# Design review: a nanobody against a Hyphomicrobiales histidine kinase

The target was a histidine kinase from Hyphomicrobiales, possibly a single domain of it.

Target sequence: MAQQASMAFASPGGEKSKPSRKRPIDLVHLTRETYGNRALETEILSLFSRQTCGIVDRLLHANTDERVRLAKSLKGSARAVGAFRVAEMAEAIEQAPSDSRKIRDMEPVIDDVRDYIAAITR

Starting nanobody, numbered sequentially along the chain: QVQLQESGGGLVQPGGSLRLSCAASGFLIRLFDMSWVRQAPGEGREWVSSIDGAEDSTYYADSVKGRFTIARDNVKNTLYLLMDSLKSDDTAVYYCARDFLLDDYDSWGQGTQVTVSS

In silico complex, binder last:
Amino acid sequence: MAQQASMAFASPGGEKSKPSRKRPIDLVHLTRETYGNRALETEILSLFSRQTCGIVDRLLHANTDERVRLAKSLKGSARAVGAFRVAEMAEAIEQAPSDSRKIRDMEPVIDDVRDYIAAITR
Amino acid sequence: QVQLQESGGGLVQPGGSLRLSCAASGFLIRLFDMSWVRQAPGEGREWVSSIDGAEDSTYYADSVKGRFTIARDNVKNTLYLLMDSLKSDDTAVYYCARDFLLDDYDSWGQGTQVTVSS
């Protein structure tokens, strides 16, 4: 029941990359970014899930300078794992750090990603 | 399997320069935020500089801004800290640290000693 079996269904080379909006993580992108290194794929999925726990609360309690810094970091992490909706929302927060609505709107998207990671890493 | 190995430290006079290197293995540095953190004798660890994984944006502590430059070479999988105009206050062990989401360092090197003394 290893996550490797789930990740092995990515199809590099022959398929065009679909927008990741329907799936929380673009697994084809993840495999491409890690050069197929399954240990690295597993590691950054796990890191992303653990480190995004409570991220919305952390952002809400941060000042605007910290919000920009944290949002840029989240954008990078999200792009690395292929969580592109999260990356887009992080970029929007970076560009408008005083807009707490954008931060709160990210919570269900983060939850979906973390649930998906849990499902593919059981 | 994740390993970070710092090098390039040494003894240097005030006003001098050093380049620190951090060779990474077991992961790709381009996917992570990377940081330099230092620890002076008898003190806690102090963040020095970071480069983010999103856009290679660089950040510096006020105490080093304008004197230090962080850079990375993704082909060599190596992080650098270029230190100019060194002061005695810069004397510390310098650590390379990996961070996937800012300020949550999950891997560290063994450190390299920098001593600024006349």

Every structure and effect described here came from computational prediction, and none was measured.

## 1. Serine in place of Asp99

The first design put serine in place of Asp99, a residue in the binder's CDR3 loop with no steady target contact. It ranked better than the starting nanobody and became the reference. Ser99 made no steady contact either, but binder Asp103 switched its salt bridge from target Arg69 to Arg58, suggesting an indirect effect on the loop's shape.

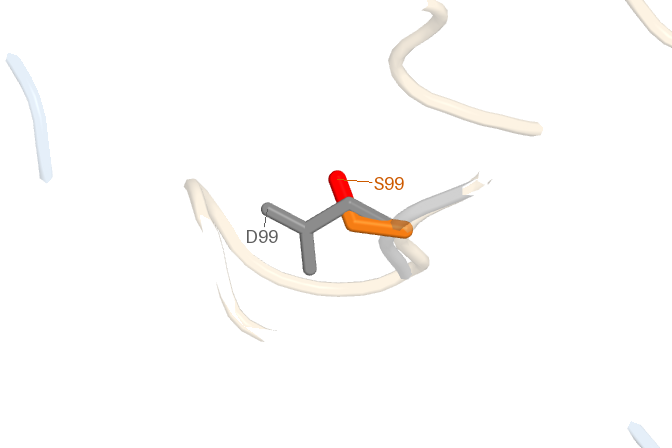
Serine (orange) in place of Asp99 (gray), with no target residue near enough to draw in the blue used for the target in close-ups. Only one of the repeated predictions is pictured each time, with dashes for its possible hydrogen bonds; some don't hold up in repeat predictions, and the text doesn't count them.

## 2. Isoleucine in place of Leu102

Binder Leu102 in CDR3, which lay against target Arg69, Leu70 and Ser73, became isoleucine. Predicted binding was about the same, and the reference stood. Ile102 kept the packing against Leu70 and Ser73 and the backbone hydrogen bond to Ser73, so either aliphatic shape seemed to fit.

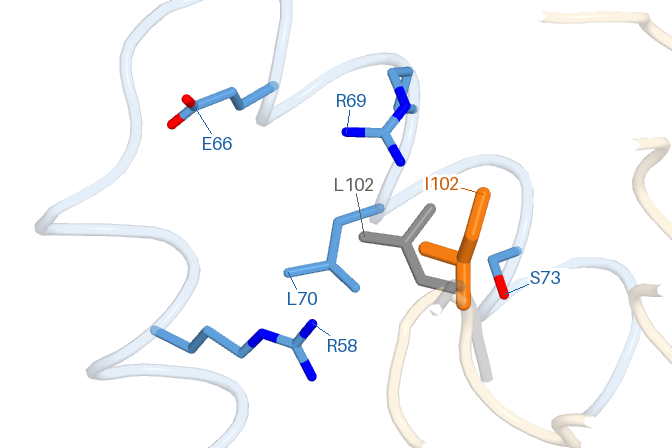
Isoleucine in place of Leu102, with target Arg58, Arg69, Leu70 and Ser73.

## 3. Glutamine in place of Phe100, methionine in place of Asp106

Two CDR3 residues changed together. Phe100 had covered target Ile44, Leu47, Phe48, Ser77, Ala80 and Val81, while Asp106 had only grazed Leu47 and Gln51. The calculation strongly disfavored the pair, which was dropped. The binder could not be placed reliably. Polar glutamine probably suited that largely hydrophobic patch poorly, though methionine may have shared the blame.

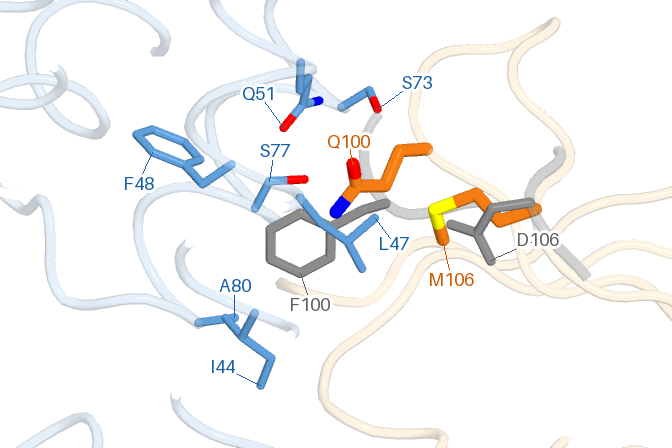
Glutamine in place of Phe100 and methionine in place of Asp106, with target Ile44, Leu47, Phe48 and Gln51.

## 4. Leucine in place of Phe100, isoleucine in place of Leu101

Binder Phe100 sat on the hydrophobic patch, and its neighbor Leu101 touched target Gln51, Leu70, Ser73 and Leu74. With leucine and isoleucine in their places, predicted affinity rose, and both were carried forward. Leu100 touched target Leu47, Phe48 and Ser77, and Ile101 met Gln51 and Ile55. The backbones of binder residues 100, 101 and 104 now all hydrogen-bonded to Gln51. The loop may have seated better, but neither change could be credited alone.

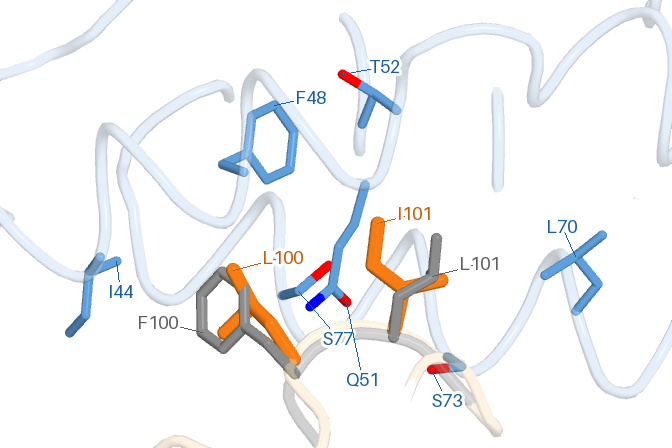
Leucine in place of Phe100 and isoleucine in place of Leu101, with target Phe48, Gln51, Ser73 and Ser77.

## 5. Asparagine in place of Leu102

Asparagine replaced the CDR3 leucine resting on target Arg69, Leu70 and Ser73. The design ranked far lower and was set aside. No dependable pose emerged. Because the two side chains are similar in size, polarity was the likely problem.

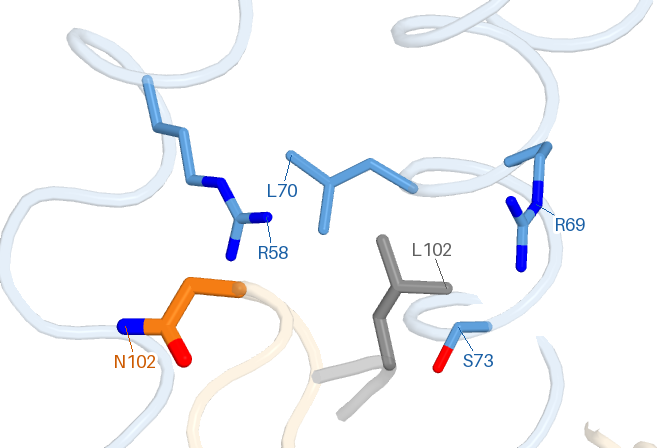
Asparagine in place of Leu102, overlaid on the reference pose with target Arg58, Arg69, Leu70 and Ser73.

## 6. Aspartate in place of Leu31

In CDR1, aspartate replaced a leucine that leaned on target Glu33. Predicted binding was much weaker, so leucine stayed. Asp31 touched target Glu33 and Ala80, bringing two negative charges together, and binder Arg30 lost its hydrogen bond to the Glu33 backbone. Repulsion plausibly added to the cost of losing leucine's fit.

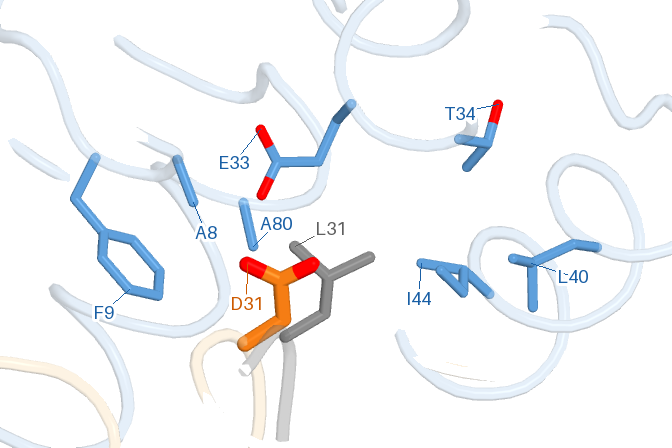
Aspartate in place of Leu31, with target Glu33, Thr34, Ile44 and Ala80.

## 7. Valine in place of Tyr59

Binder Tyr59 in CDR2, lying against target Arg69, was shortened to valine. The ranking hardly moved, and the reference kept tyrosine. Val59 had no lasting contact with the target, which suggested that the ring's contact had contributed little.

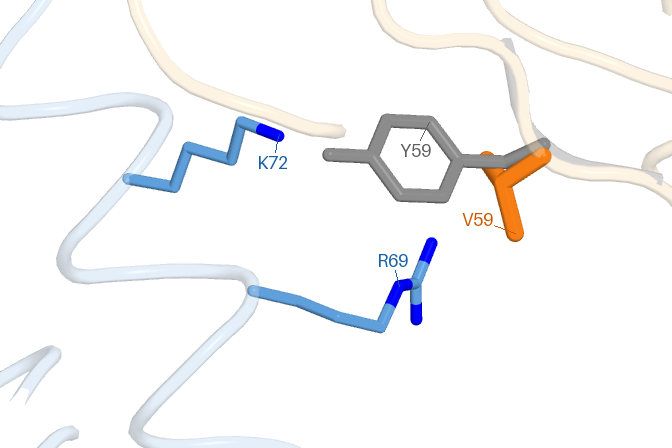
Valine in place of Tyr59, with target Arg69 and Lys72.

## 8. Alanine in place of Leu100

Alanine replaced binder Leu100, which touched target Leu47, Phe48 and Ser77. Predicted affinity fell, and the change was not kept. Ala100 still reached Leu47, and its backbone hydrogen-bonded to target Gln51, Ser73 and Ser77, but it lost Phe48. In this reference, the added bonds apparently did not make up for reduced hydrophobic packing.

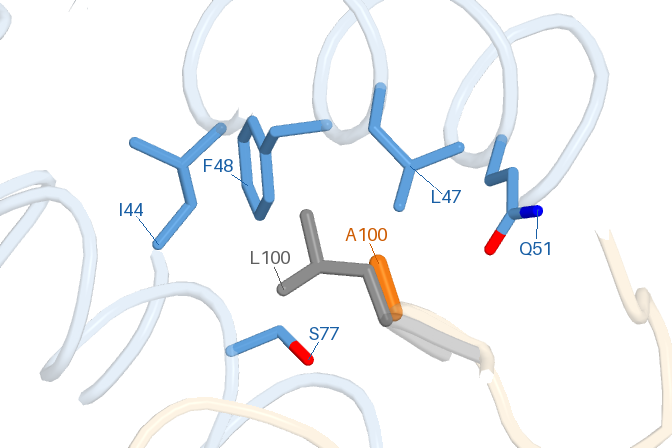
Alanine in place of Leu100, with target Leu47, Phe48, Gln51 and Ser77.

## 9. Tyrosine in place of Arg98

At the base of CDR3, binder Arg98 formed a salt bridge with target Glu43. With tyrosine there, the design ranked far worse, and arginine was retained. Tyr98 rested on target Leu47 but could not replace the charge pair, and the bridge from binder Asp103 to target Arg58 also disappeared. Those losses probably outweighed the new packing.

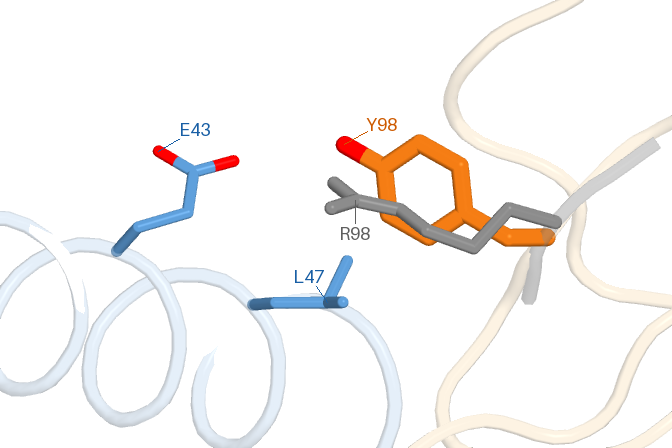
Tyrosine in place of Arg98, with target Glu43 and Leu47.

## 10. Tryptophan in place of Leu31, tyrosine in place of Asp104

Aromatic residues replaced CDR1 Leu31, which touched target Glu33, and CDR3 Asp104, which touched target Gln51. Predicted affinity fell sharply, and neither change was kept. Trp31 spread over target Glu33, Thr34, Ile44 and Ala80, while binder Phe32 lost Ile44. Tyr104 preserved the Gln51 contacts. Tryptophan may have crowded out its neighbor, but the two effects were not separated.

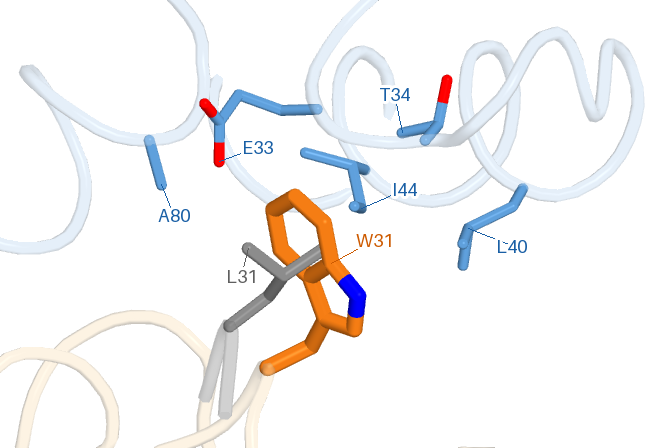
Tryptophan in place of Leu31, with target Glu33, Thr34, Ile44 and Ala80.

## 11. Glutamine in place of Ile101

Binder Ile101, set against target Gln51 and Ile55, became glutamine. This was heavily disfavored by the calculation, leaving the reference unchanged. The pose was too uncertain for contacts to be read, though the site may prefer a nonpolar side chain.

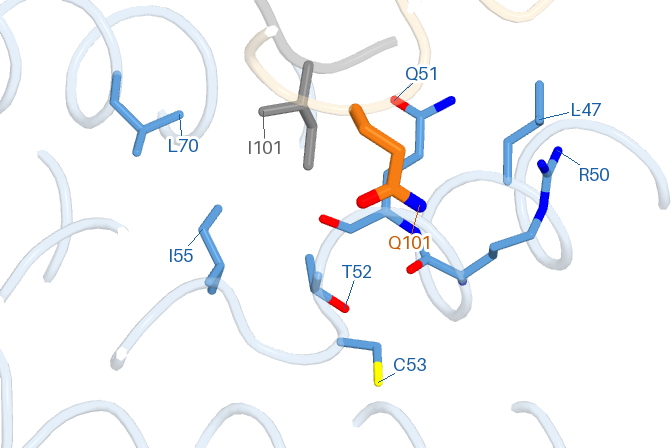
Glutamine in place of Ile101, overlaid on the reference pose with target Gln51, Thr52 and Ile55.

## 12. Leucine in place of Asp52

In CDR2, leucine replaced an aspartate that only brushed target Lys72. Predicted binding was stronger, and this design became the reference. Leu52 packed against target Lys72 and Ser73, while binder Glu55 and Ser57 lost their polar links to Lys72. CDR3 gained backbone hydrogen bonds to target Ser77 and Arg58. Nonpolar packing, perhaps along the lysine's hydrocarbon stem, and those new bonds seemed to outweigh the losses.

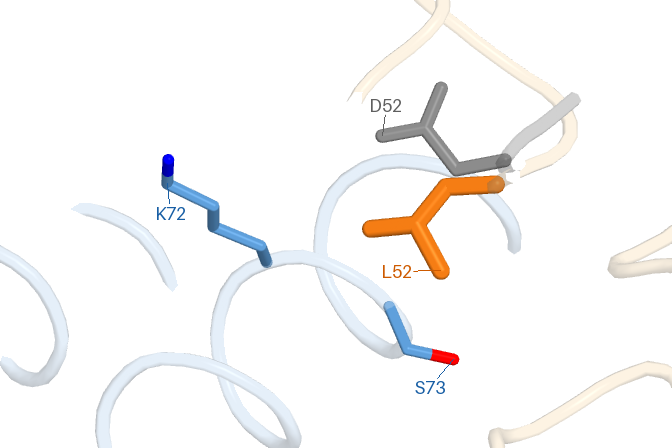
Leucine in place of Asp52, with target Lys72 and Ser73.

## 13. Tyrosine in place of Leu31

Binder Leu31, still against target Glu33, was changed to tyrosine. The design ranked much lower and was discarded. Tyr31 hydrogen-bonded to the Glu33 backbone, but binder Arg30 lost its salt bridge to Glu33, and binder Leu28 came away from target Tyr35 and Leu40. The larger ring probably unsettled the rest of CDR1.

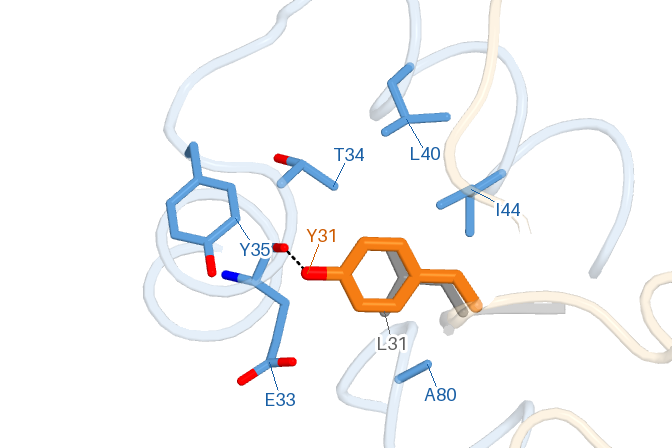
Tyrosine in place of Leu31, with target Glu33, Tyr35 and Leu40.

## 14. Lysine in place of Leu100

Lysine replaced the CDR3 leucine on target Leu47, Phe48 and Ser77. Predicted binding became far weaker, so the reference held. Lys100 lost that packing and came near target Arg50. A positive charge likely suited neither the hydrophobic patch nor the arginine beside it.

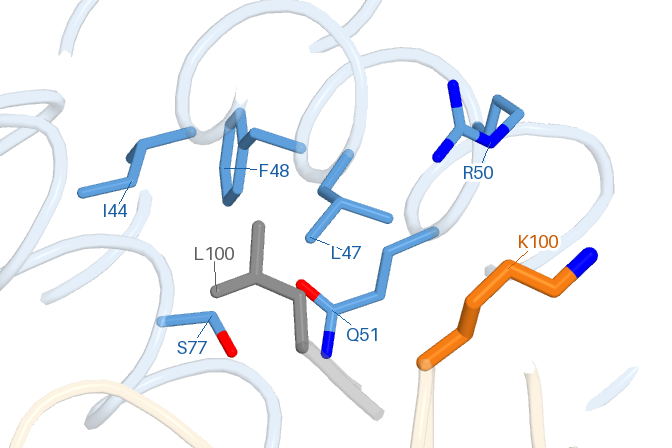
Lysine in place of Leu100, with target Leu47, Phe48, Arg50 and Ser77.

## 15. Arginine in place of Ile101

Binder Ile101 touched target Gln51 and Thr52, with a backbone hydrogen bond to Gln51. The calculation strongly disfavored arginine there, and isoleucine remained. Arg101 reached target Ile55 and the Cys53 backbone, but lost the Gln51 bond and approached target Arg58. Charge repulsion may have compounded this site's apparent dislike of polar side chains.

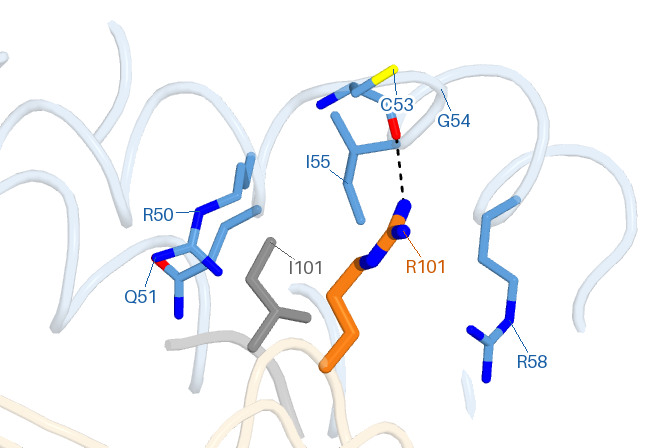
Arginine in place of Ile101, with the reference binder overlaid on the new pose beside target Gln51, Cys53, Ile55 and Arg58.

## 16. Valine in place of Ile101, alanine in place of Leu102

Two CDR3 side chains were trimmed: Ile101, on target Gln51 and Thr52, and Leu102, on target Arg69. Predicted affinity was essentially unchanged, and the pair was not adopted. Val101 kept its backbone bond to target Gln51, and Ala102 its bond to Ser73, despite reduced packing. Nonpolar character seemed to matter more here than bulk.

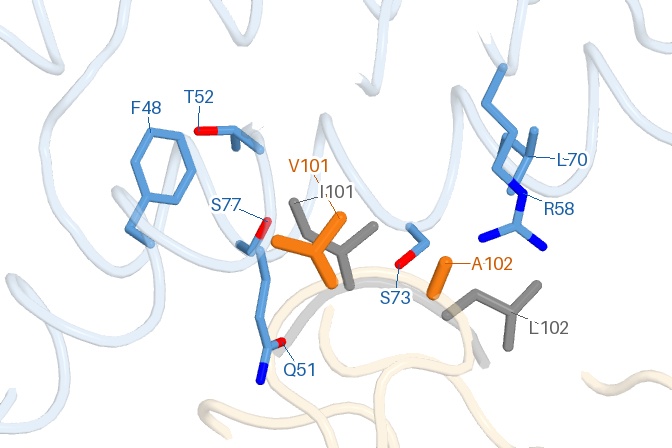
Valine in place of Ile101 and alanine in place of Leu102, with target Gln51, Thr52, Arg58 and Ser73.

## 17. Phenylalanine in place of Leu100, isoleucine in place of Leu102

Binder Leu100 touched target Leu47, Phe48 and Ser77, and binder Leu102 touched Arg69. With phenylalanine and isoleucine, the design ranked about level with the reference, which stayed. Phe100 additionally reached target Ile44, Ala80 and Val81, while Ile102 lay against Leu70 and Ser73. Wider coverage of the patch brought no evident benefit in this pairing.

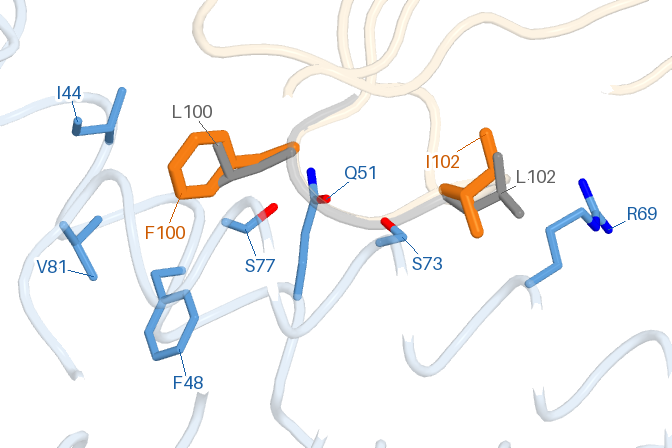
Phenylalanine in place of Leu100 and isoleucine in place of Leu102, with target Ile44, Phe48, Arg69, Ser73 and Val81.

## 18. Alanine in place of Leu100, alongside Leu52

Alanine again replaced the leucine on target Leu47, Phe48 and Ser77, now in a binder carrying Leu52. Predicted binding held about steady, and leucine was kept. Ala100 lost Phe48 but retained Leu47 and its backbone bonds to target Gln51 and Ser77. Only Leu52 distinguished this from design 8, so its packing may have made the binder less dependent on position 100.

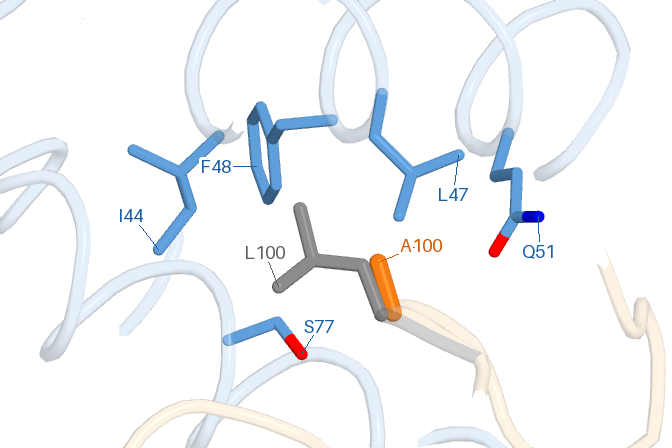
Alanine in place of Leu100, with target Ile44, Leu47, Phe48, Gln51 and Ser77.

## The final design and what the target wants

Design 12 was the best overall, carrying Leu52, Ser99, Leu100 and Ile101. It ranked far better than the starting nanobody, and its interface was predicted with confidence.

Final sequence: QVQLQESGGGLVQPGGSLRLSCAASGFLIRLFDMSWVRQAPGEGREWVSSILGAEDSTYYADSVKGRFTIARDNVKNTLYLLMDSLKSDDTAVYYCARSLILDDYDSWGQGTQVTVSS

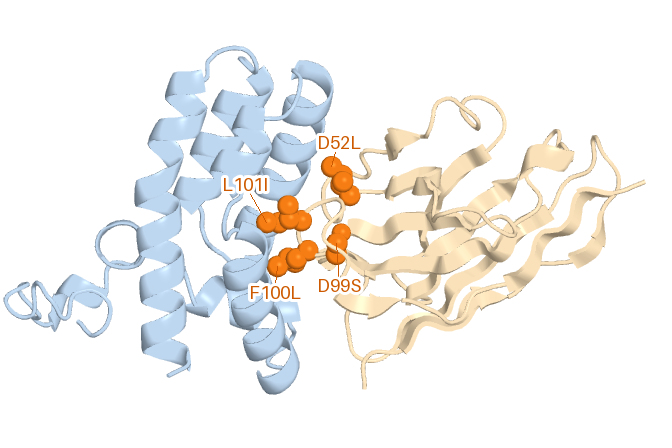
The final complex, with the target pale blue, the binder pale orange and side chains that differ from the start as orange spheres.

The predictions favored a nonpolar CDR3 stretch at binder positions 100 to 102, lying on the target's helices with backbone hydrogen bonds to Gln51, Arg58, Ser73 and Ser77. Leucine at 100 suited the patch around target Leu47 and Phe48, and aliphatic residues suited 101 and 102. Size was fairly flexible once Leu52 was present. Around this core, the calculation preferred arginine at 98 facing target Glu43, serine over aspartate at 99, leucine at 52 against target Lys72 and Ser73, and leucine at 31 beside the salt bridge from binder Arg30 to target Glu33. Binder Tyr59 appeared dispensable.

The predictions argued against lysine at 100, glutamine or arginine at 101, asparagine at 102, tyrosine at 98, and aspartate or tyrosine at 31. Glutamine at 100 and tryptophan at 31 also looked unfavorable, although each was tested only alongside another change.